Q: The target is RPB4, a subunit of RNA polymerase II, from Ecdysozoa: MVLEFENAETLLISEVHMLLEHRKDQNESAEDEQEFSDVFMKTLTYTDRFRKFKNKETISAVRNLLMQTKKLHKFELAAIANLCPETTEEAKSLIPSLEGRFEDEELQAILDDIQTKRSIQY

The starting binder is a 120-residue nanobody: QVQLQESGGGLVQAGGSLRLSCAASGSDVILVNGGWYRQAPGKQRELVAAISFYDTTKYANSVKGRFTISRDNAANTVYLQMNSLKPEDTAVYYCNVNVFRDLRVEPGYWGQGTQVTVSS

Here is the predicted structure of the unmutated complex.
């Protein structure tokens, strides 16, 4: 039996940032603190700049919301969460595989819920 | 390279308790998901408990209410608190973890196994 968690799972930009922040926090708490590479620091800065969700609770809630839809492929879930389109037209333009698989009202409700979660976290 | 250090097994009387630990170490390693499996002689390895990075837990029906999985993210460690132990819990217990390294979540790493023996 194989664990169903994160077996080569696609990470969100927000999740990469959260994991890199955690690694940085571990290092600052360790007795043998080490400097981080340029690549690490640039990736931390990039993901901070483009992440759409700022805390673990919000990231988890957004993942749960999108996974409950059950119609989304893993890459579509990641793309929606990373790009946060505001309208169904925008979502379908950015993620063409959504076309023909959702009613506009259904998809719009999902997008609206994500925007609400973004607003509350700030 | 990722290394797992398992500890906490041993011999205990029925009704007793043990706490297993699994610490992940290595250059730039972050514990993402962790779990415990067990294998009794002549049986297949089975999932006992798992915990995700979001603290979502899963338990085998045979251990619900008796075992508790937890994690210490600062120490990259997963724990299994085993209470009300029964002779049928006797097995080799294996830690399995996914780690984040090199900007990706790597496939699971297995510990060496630790023997838990519950005497009647």
């Amino acid at each position: 039996m194989v664990l169903e968690f994160e077996n080569a799972e696609t990470l969100l930009i927000s999740e990469v940032h959260m994991l890199l922040e955690h690694r940085k926090d571990q290092n600052e708490s360790a007795e043998d603190e080490q400097e981080f590479s340029d690549v690490f620091m640039k990736t931390l800065t990039y993901t901070d700049r483009f992440r759409k969700f700022k805390n673990k609770e919000t990231i988890s809630a957004v993942r749960n919301l999108l996974m409950q839809t059950k119609k989304l492929h893993k890459f579509e879930l990641a793309a929606i969460a990373n790009l946060c389109p505001e309208t169904t037209e925008e979502a379908k333009s950015l993620i063409p595989s959504l076309e023909g698989r959702f009613e506009d009202e259904e998809l719009q409700a999902i997008l609206d819920d994500i925007q609400t979660k973004r607003s509350i976290q700030y | 390279q990722v290394q797992l250090q398992e500890s906490g097994g041993g011999l205990v009387q029925a009704g007793g308790s043990l706490r297993l630990s699994c610490a992940a170490s290595g250059s730039d390693v972050i514990l993402v998901n962790g779990g415990w499996y067990r294998q009794a002689p002549g049986k297949q390895r089975e999932l006992v408990a798992a915990i995700s990075f979001y603290d979502t837990t899963k338990y085998a029906n045979s251990v619900k209410g008796r075992f508790t999985i937890s994690r210490d993210n600062a120490a990259n460690t997963v724990y299994l608190q085993m209470n009300s132990l029964k002779p049928e819990d006797t097995a080799v217990y294996y830690c399995n973890v996914n780690v984040f390294r090199d900007l990706r979540v790597e496939p699971g790493y297995w510990g060496q196994g630790t023997q838990v023996t519950v005497s009647s």

Where do they meet?

A: Mainly at the target's N-terminal loop, Met1 to Leu11, and the helical stretch from Glu15 to Gln26, with helical residues around Phe40 and Lys56 alongside. Numbering runs sequentially along each chain, not by an antibody scheme. Every structure and outcome here is computed, not measured. Each trial changes the binder and is compared with the reference, the best design so far.

Q: The first trial is D28E+D55E. Asp28 in CDR1 forms a salt bridge with target Arg23, and Asp55 in CDR2 with target Lys56. Harmful or helpful?

A: Neither, by prediction, so the reference stays. Glu28 only grazes target Arg23, Phe36 and Phe40, and Glu55 has no stable partner. Both bridges disappear without evident cost, perhaps because such charge pairs gain little over contact with water.

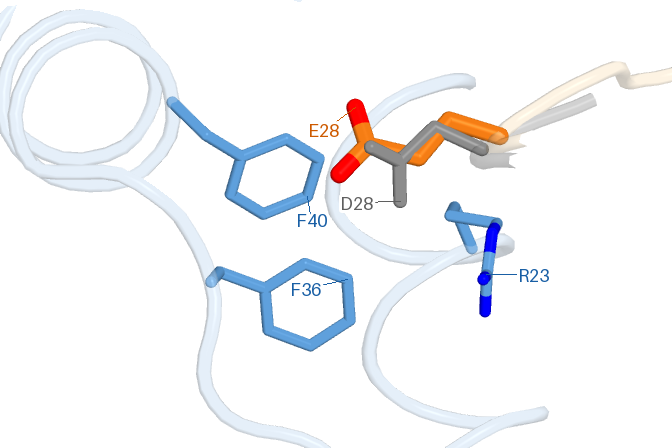
D28E near target Arg23, Phe36 and Phe40, with the old side chain gray, the new one orange and target residues blue. The close-ups each come from a single predicted structure, whose polar contacts are dashed; the text goes by what most predictions agree on, which may be fewer bonds.

Q: In T56A+N98Y, the binder's Thr56 in CDR2 has no lasting contact, and Asn98 in CDR3 brushes target Phe5. Would this variant lose grip?

A: Yes, its predicted grip loosens. Ala56 finds no partner, Tyr98 just reaches target Val2, and the pose moves. Tyrosine may be too bulky here, but the two changes cannot be separated.

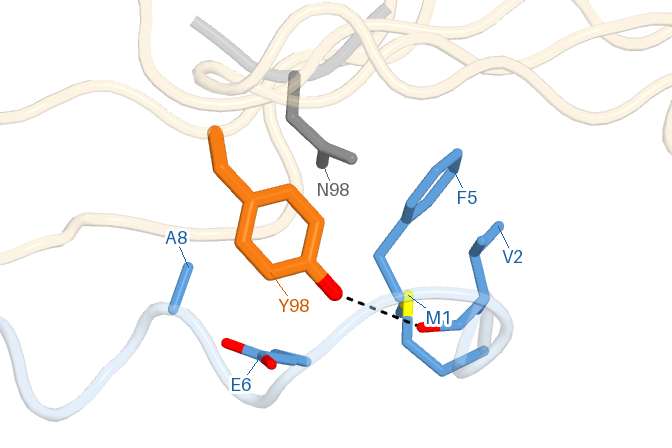
N98Y with target Met1, Val2, Phe5, Glu6 and Ala8.

Q: V29Y replaces a CDR1 valine that lightly touches target Arg23 and Gln26. Does it retain less affinity?

A: No, it is predicted to hold more, and becomes the reference. Tyr29 touches the same residues just as lightly, so its own contacts do not explain the gain. Elsewhere, the binder's Ser27, Thr56 and Lys58 gain hydrogen bonds to target Arg23, Glu4 and Val2 respectively, while its Asp28 salt bridge and Asn73 hydrogen bonds go. The binder may be seated differently.

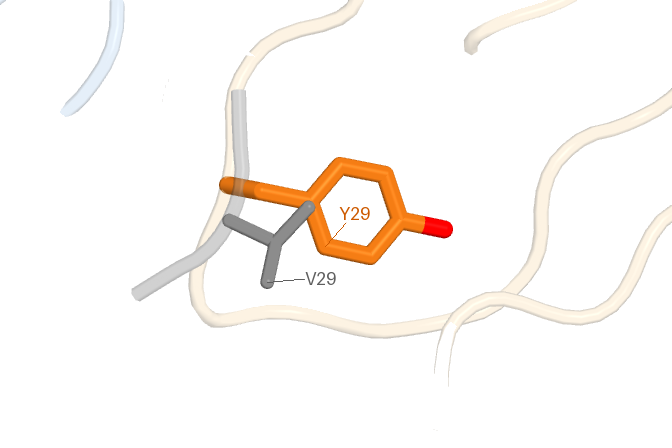
V29Y, with no target residue near enough to draw.

Q: Y29D swaps that marginally contacting tyrosine for an acid. Does it bind less or more avidly?

A: Less avidly, in the model. Asp29 only skims target Gln26. The pose shifts, restoring the binder's Asp28 salt bridge but losing its Ser27 hydrogen bond and some packing on target Met1 and Leu3. Position 29 probably acts indirectly, through the shape of CDR1.

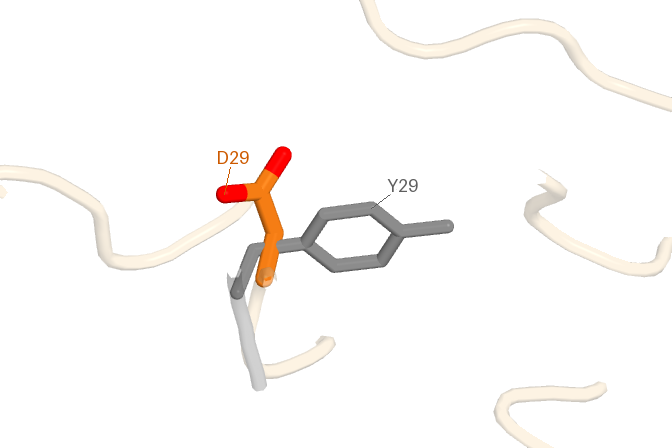
Y29D, with no target residue within drawing range.

Q: N33Y changes a CDR1 asparagine that rests on target Leu3. Is it predicted to bind more strongly?

A: Yes, it appears to, and it joins V29Y in the reference. Tyr33 lies against target Leu3, Phe5 and Glu6, and the binder's Lys58 gains a salt bridge to that glutamate, though some framework-side contacts with the target's tip are lost. The broad ring likely gives this partly hydrophobic loop more surface to settle on.

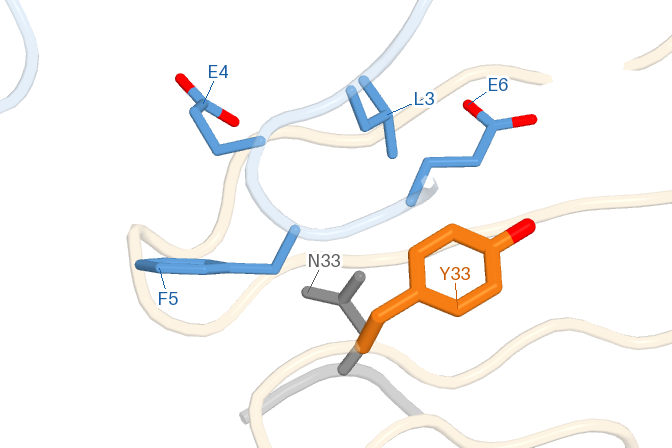
N33Y beside target Leu3, Glu4, Phe5 and Glu6.

Q: Now N98R+F100N, both in CDR3. Asn98 currently hydrogen-bonds to the backbone of target Phe5 and Glu6, and Phe100 sits against target Leu11, Leu19 and Leu20. Tighter or looser?

A: Far looser, as predicted, with no reliable placement from which to read contacts. Arginine may crowd the target's backbone, and asparagine is a poor match for three leucines. Either could be responsible.

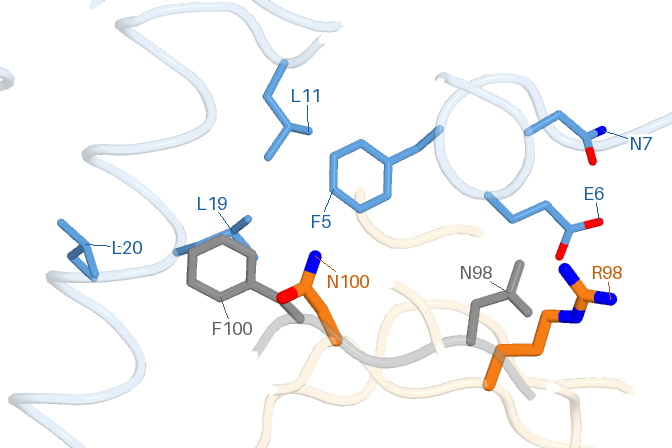
F100N and N98R with target Phe5, Glu6, Asn7, Leu11, Leu19 and Leu20.

Q: T56Y alters the binder's Thr56, which now contacts target Leu3 and hydrogen-bonds to Glu4. Is that harmful or helpful?

A: Very harmful, the prediction suggests. The binder moves, Tyr56 ends up grazing target Asn64 and Met67, and several contacts with the N-terminal loop vanish. The ring probably cannot fit where the small threonine does.

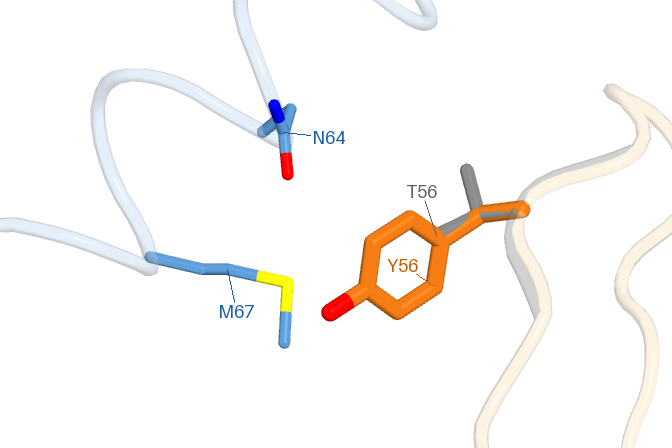
T56Y near target Asn64 and Met67, with the old binder laid onto the new pose.

Q: Y54F removes a hydroxyl in CDR2. Tyr54 hydrogen-bonds to target Glu15 and packs against Glu4, Phe5, Met18, Lys56, Ile59 and Ser60. Would the grip suffer?

A: Yes, the modelled grip loosens. Phe54 lies against target Glu15, Met18, Leu19 and Ile59 in a shifted pose, and other binder contacts with Leu3, Glu4 and Phe5 are lost. The hydroxyl's bond to the glutamate likely holds the ring in position.

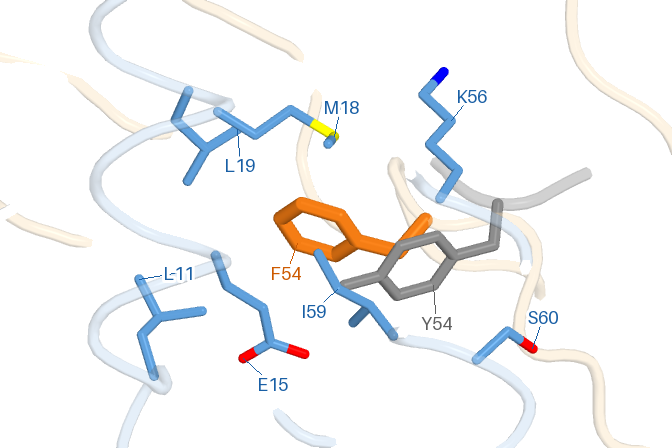
Y54F among target Glu15, Met18, Leu19, Lys56, Ile59 and Ser60.

Q: F100P replaces the ring lying on target Leu11, Leu19 and Leu20. Does this variant retain less affinity?

A: Yes, much less is predicted, and no dependable pose emerges. Proline cannot cover the leucines as a phenyl ring does, and it may also distort CDR3 by restricting its backbone.

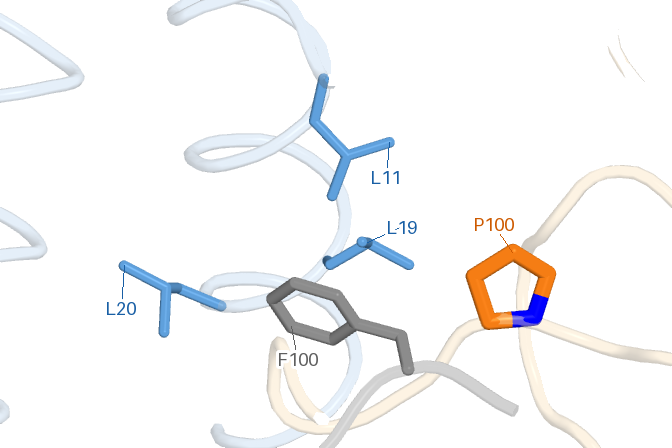
F100P facing target Leu11, Leu19 and Leu20.

Q: In N98S+L103F, Asn98 bonds to the backbone of target Phe5 and Glu6, while Leu103, also in CDR3, contacts target Leu20 and Thr43. Less avid or more?

A: More avid, by prediction, and both changes enter the reference. Ser98 keeps the backbone bonds, Phe103 adds target Val39 and Phe40 to the leucine's partners, and the binder's Pro107 now meets target Asn7 and Ala8. Fuller coverage of a hydrophobic patch is a plausible reason, though neither change can be credited alone.

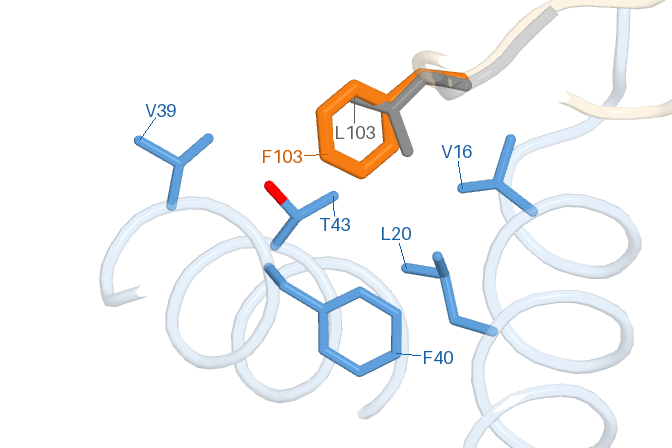
L103F with target Val16, Leu20, Val39, Phe40 and Thr43.

Q: What about S27Y+Y54I? Ser27 in CDR1 bonds through its backbone to target Arg23, and Tyr54 links target Glu15 with the N-terminal loop and the Lys56 helix. Is stronger binding predicted?

A: No, it appears far weaker. Tyr27 makes no stable contact, Ile54 keeps only target Lys56, Ile59 and Ser60, and the pose moves. Losing the Glu15 bond could contribute, as with Y54F, but the share due to S27Y is unknown.

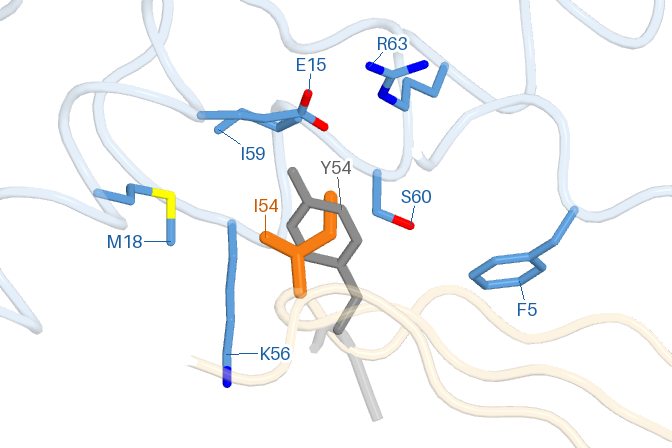
Y54I with target Phe5, Glu15, Met18, Lys56, Ile59 and Ser60.

Q: V105I enlarges a CDR3 valine that contacts target Phe5 and Leu11. Tighter or looser?

A: Neither, really, in the prediction, so valine stays. Ile105 keeps both partners and adds target Ala8. There seems to be room for another carbon but little reward for it.

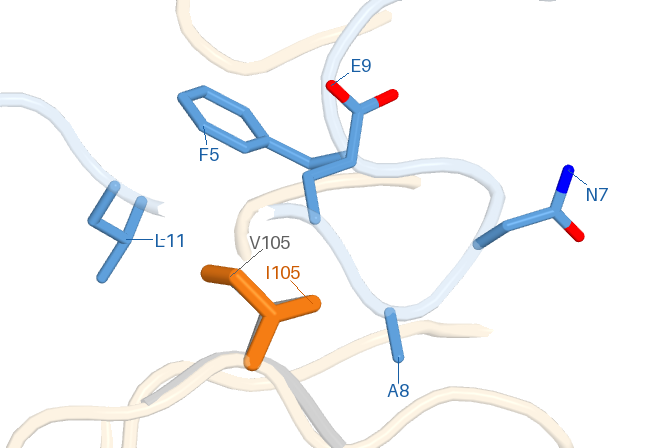
V105I beside target Phe5, Asn7, Ala8, Glu9 and Leu11.

Q: Y54F returns, now on the reference carrying Ser98 and Phe103, where Tyr54 has the same packing and bond to target Glu15. Harmful or helpful?

A: Very harmful, according to the model. Phe54 contacts only target Glu15, Met18 and Leu19, the pose shifts, and the binder's Tyr33 leaves target Leu3 and Glu6. The altered CDR3 apparently cannot compensate for the missing hydroxyl.

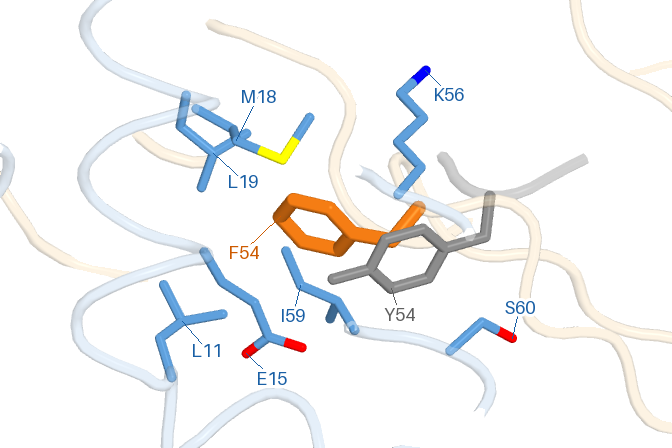
Y54F with target Leu11, Glu15, Met18, Leu19 and Lys56.

Q: Y54T trades that tyrosine, with its Glu15 bond and broad packing on the target, for a short side chain with a hydroxyl. Would it lose grip?

A: Yes, the predicted loss is large. Thr54 touches target Met18, Lys56 and Ile59 but makes no bond to Glu15, and the shifted binder loses contacts with the N-terminal loop. The hydroxyl seems to need tyrosine's ring to carry it far enough.

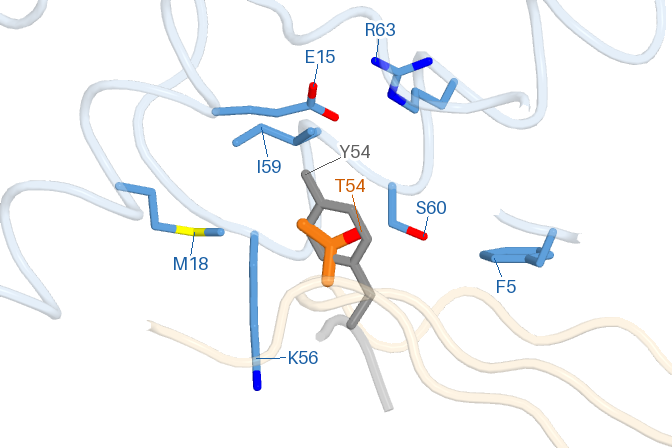
Y54T with target Phe5, Glu15, Met18, Lys56, Ile59 and Ser60.

Q: In Y33D+F103L, Tyr33 starts against target Leu3, Phe5 and Glu6, and Phe103 against target Leu20, Val39, Phe40 and Thr43. Does less affinity remain?

A: Yes, far less, as computed. Asp33 still contacts target Leu3 and Phe5, even bonding to the latter's backbone, but loses Glu6. Leu103 gives up target Val39 and Phe40. Reduced packing at both places, and an acid near the target's glutamates, could each contribute.

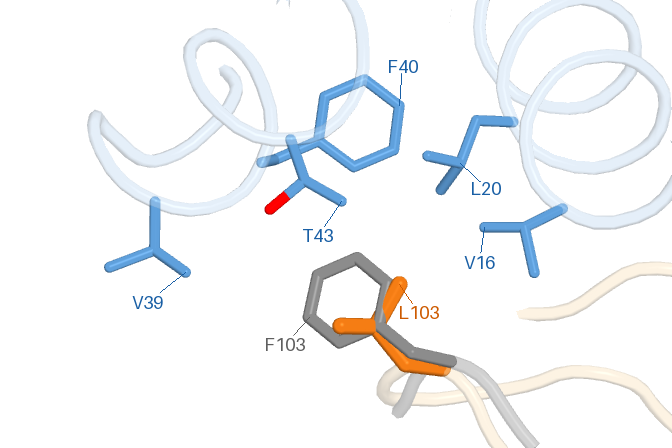
F103L with target Val16, Leu20, Val39, Phe40 and Thr43.

Q: Consider F53I+P107G. Phe53 in CDR2 packs against target Phe5, Met18, Leu19, His22 and Lys56, with a backbone hydrogen bond to that lysine. Pro107 contacts target Asn7 and Ala8. Is binding less or more avid?

A: Much less avid, by prediction. Ile53 keeps only target Met18, and Gly107 has no lasting contact. Isoleucine probably cannot span the ring's partners, and glycine may make CDR3 floppier, but their effects are entangled.

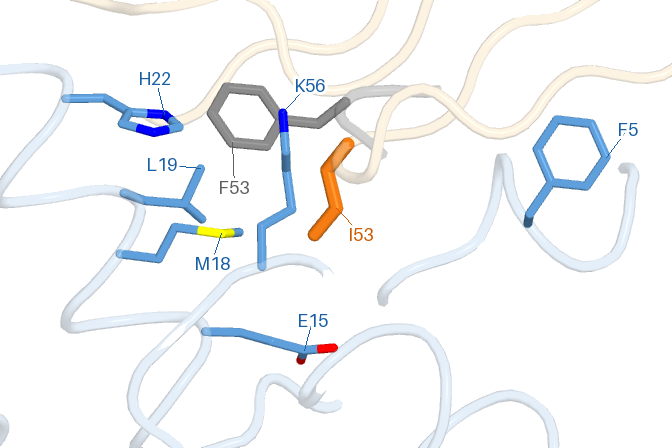
F53I among target Phe5, Glu15, Met18, Leu19, His22 and Lys56.

Q: F53I+S98L replaces the same extensively packed ring, along with the serine bonded to the backbone of target Phe5 and Glu6. Is it predicted to bind more strongly?

A: No, it appears much weaker. Ile53 merely brushes target Met18 and Lys56. Leu98 touches target Phe5, but its side chain cannot hydrogen-bond, and the binder's Pro107 loses its contacts. Both F53I pairs fare badly, which suggests the ring matters without isolating it.

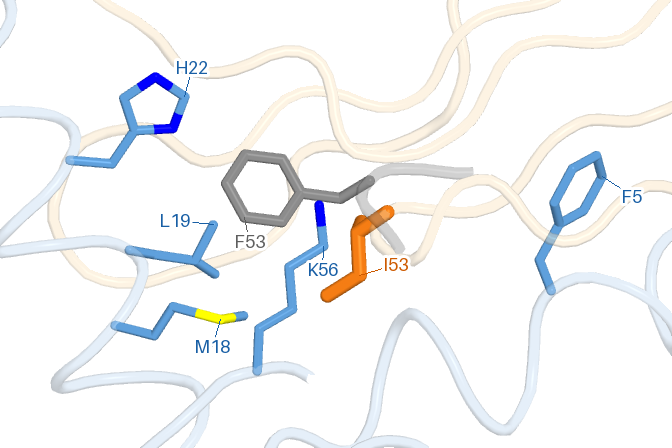
F53I with target Phe5, Met18, Leu19, His22 and Lys56.

Q: S52A removes the hydroxyl from a CDR2 serine that touches and hydrogen-bonds to target Glu4. Tighter or looser?

A: Far looser, in the model. Ala52 meets target Phe5 instead, the pose shifts, and the binder's Val32 and Phe53 lose that phenylalanine. The small hydrogen bond likely keeps the target's loop aligned for the surrounding packing.

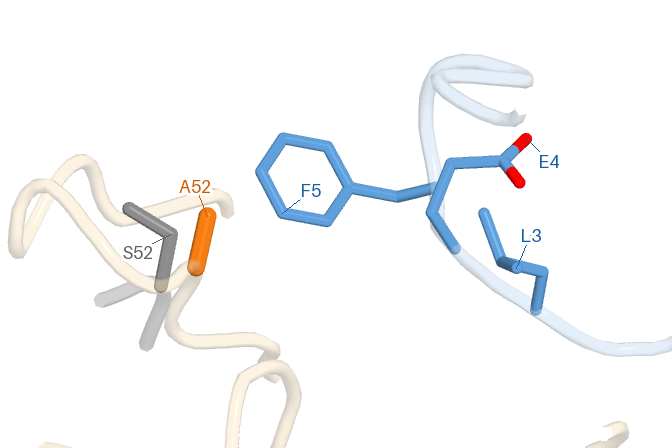
S52A beside target Leu3, Glu4 and Phe5.

Q: Which design is best overall?

A: V29Y+N33Y+N98S+L103F, predicted to bind far better than the start, with a confidently modelled interface. Its sequence is: QVQLQESGGGLVQAGGSLRLSCAASGSDYILVYGGWYRQAPGKQRELVAAISFYDTTKYANSVKGRFTISRDNAANTVYLQMNSLKPEDTAVYYCNVSVFRDFRVEPGYWGQGTQVTVSS

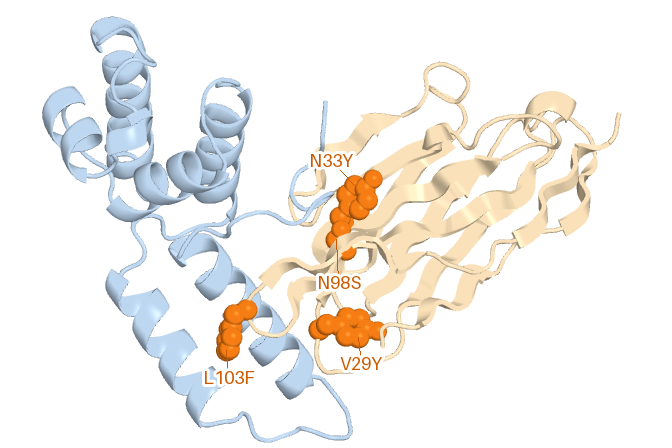
The whole final complex, with the target pale blue, the binder pale orange and side chains differing from the start as orange spheres.

Q: What does this target want from a binder?

A: The predictions favor aromatic rings on its hydrophobic patches and precisely placed hydrogen bonds along its N-terminal loop. Binder Phe100 covers the target's leucines, and Tyr54 supplies both packing and a hydroxyl for target Glu15. Phe53 and Phe103 also appear useful, though that evidence comes from paired changes.

Along the target's loop, they favor binder Tyr33 for packing, small hydroxyl-bearing Ser52 and Thr56 for target Glu4, and a small polar residue at 98 for the backbone. Tyrosine is preferred at binder position 29, probably indirectly, and valine or isoleucine serves at 105.

They argue against removing the hydroxyl at 52, replacing Tyr54, and placing proline at 100, aspartate at 29 or bulk at 56 and probably 98. The starting salt bridges from binder positions 28 and 55 seem to matter little by comparison.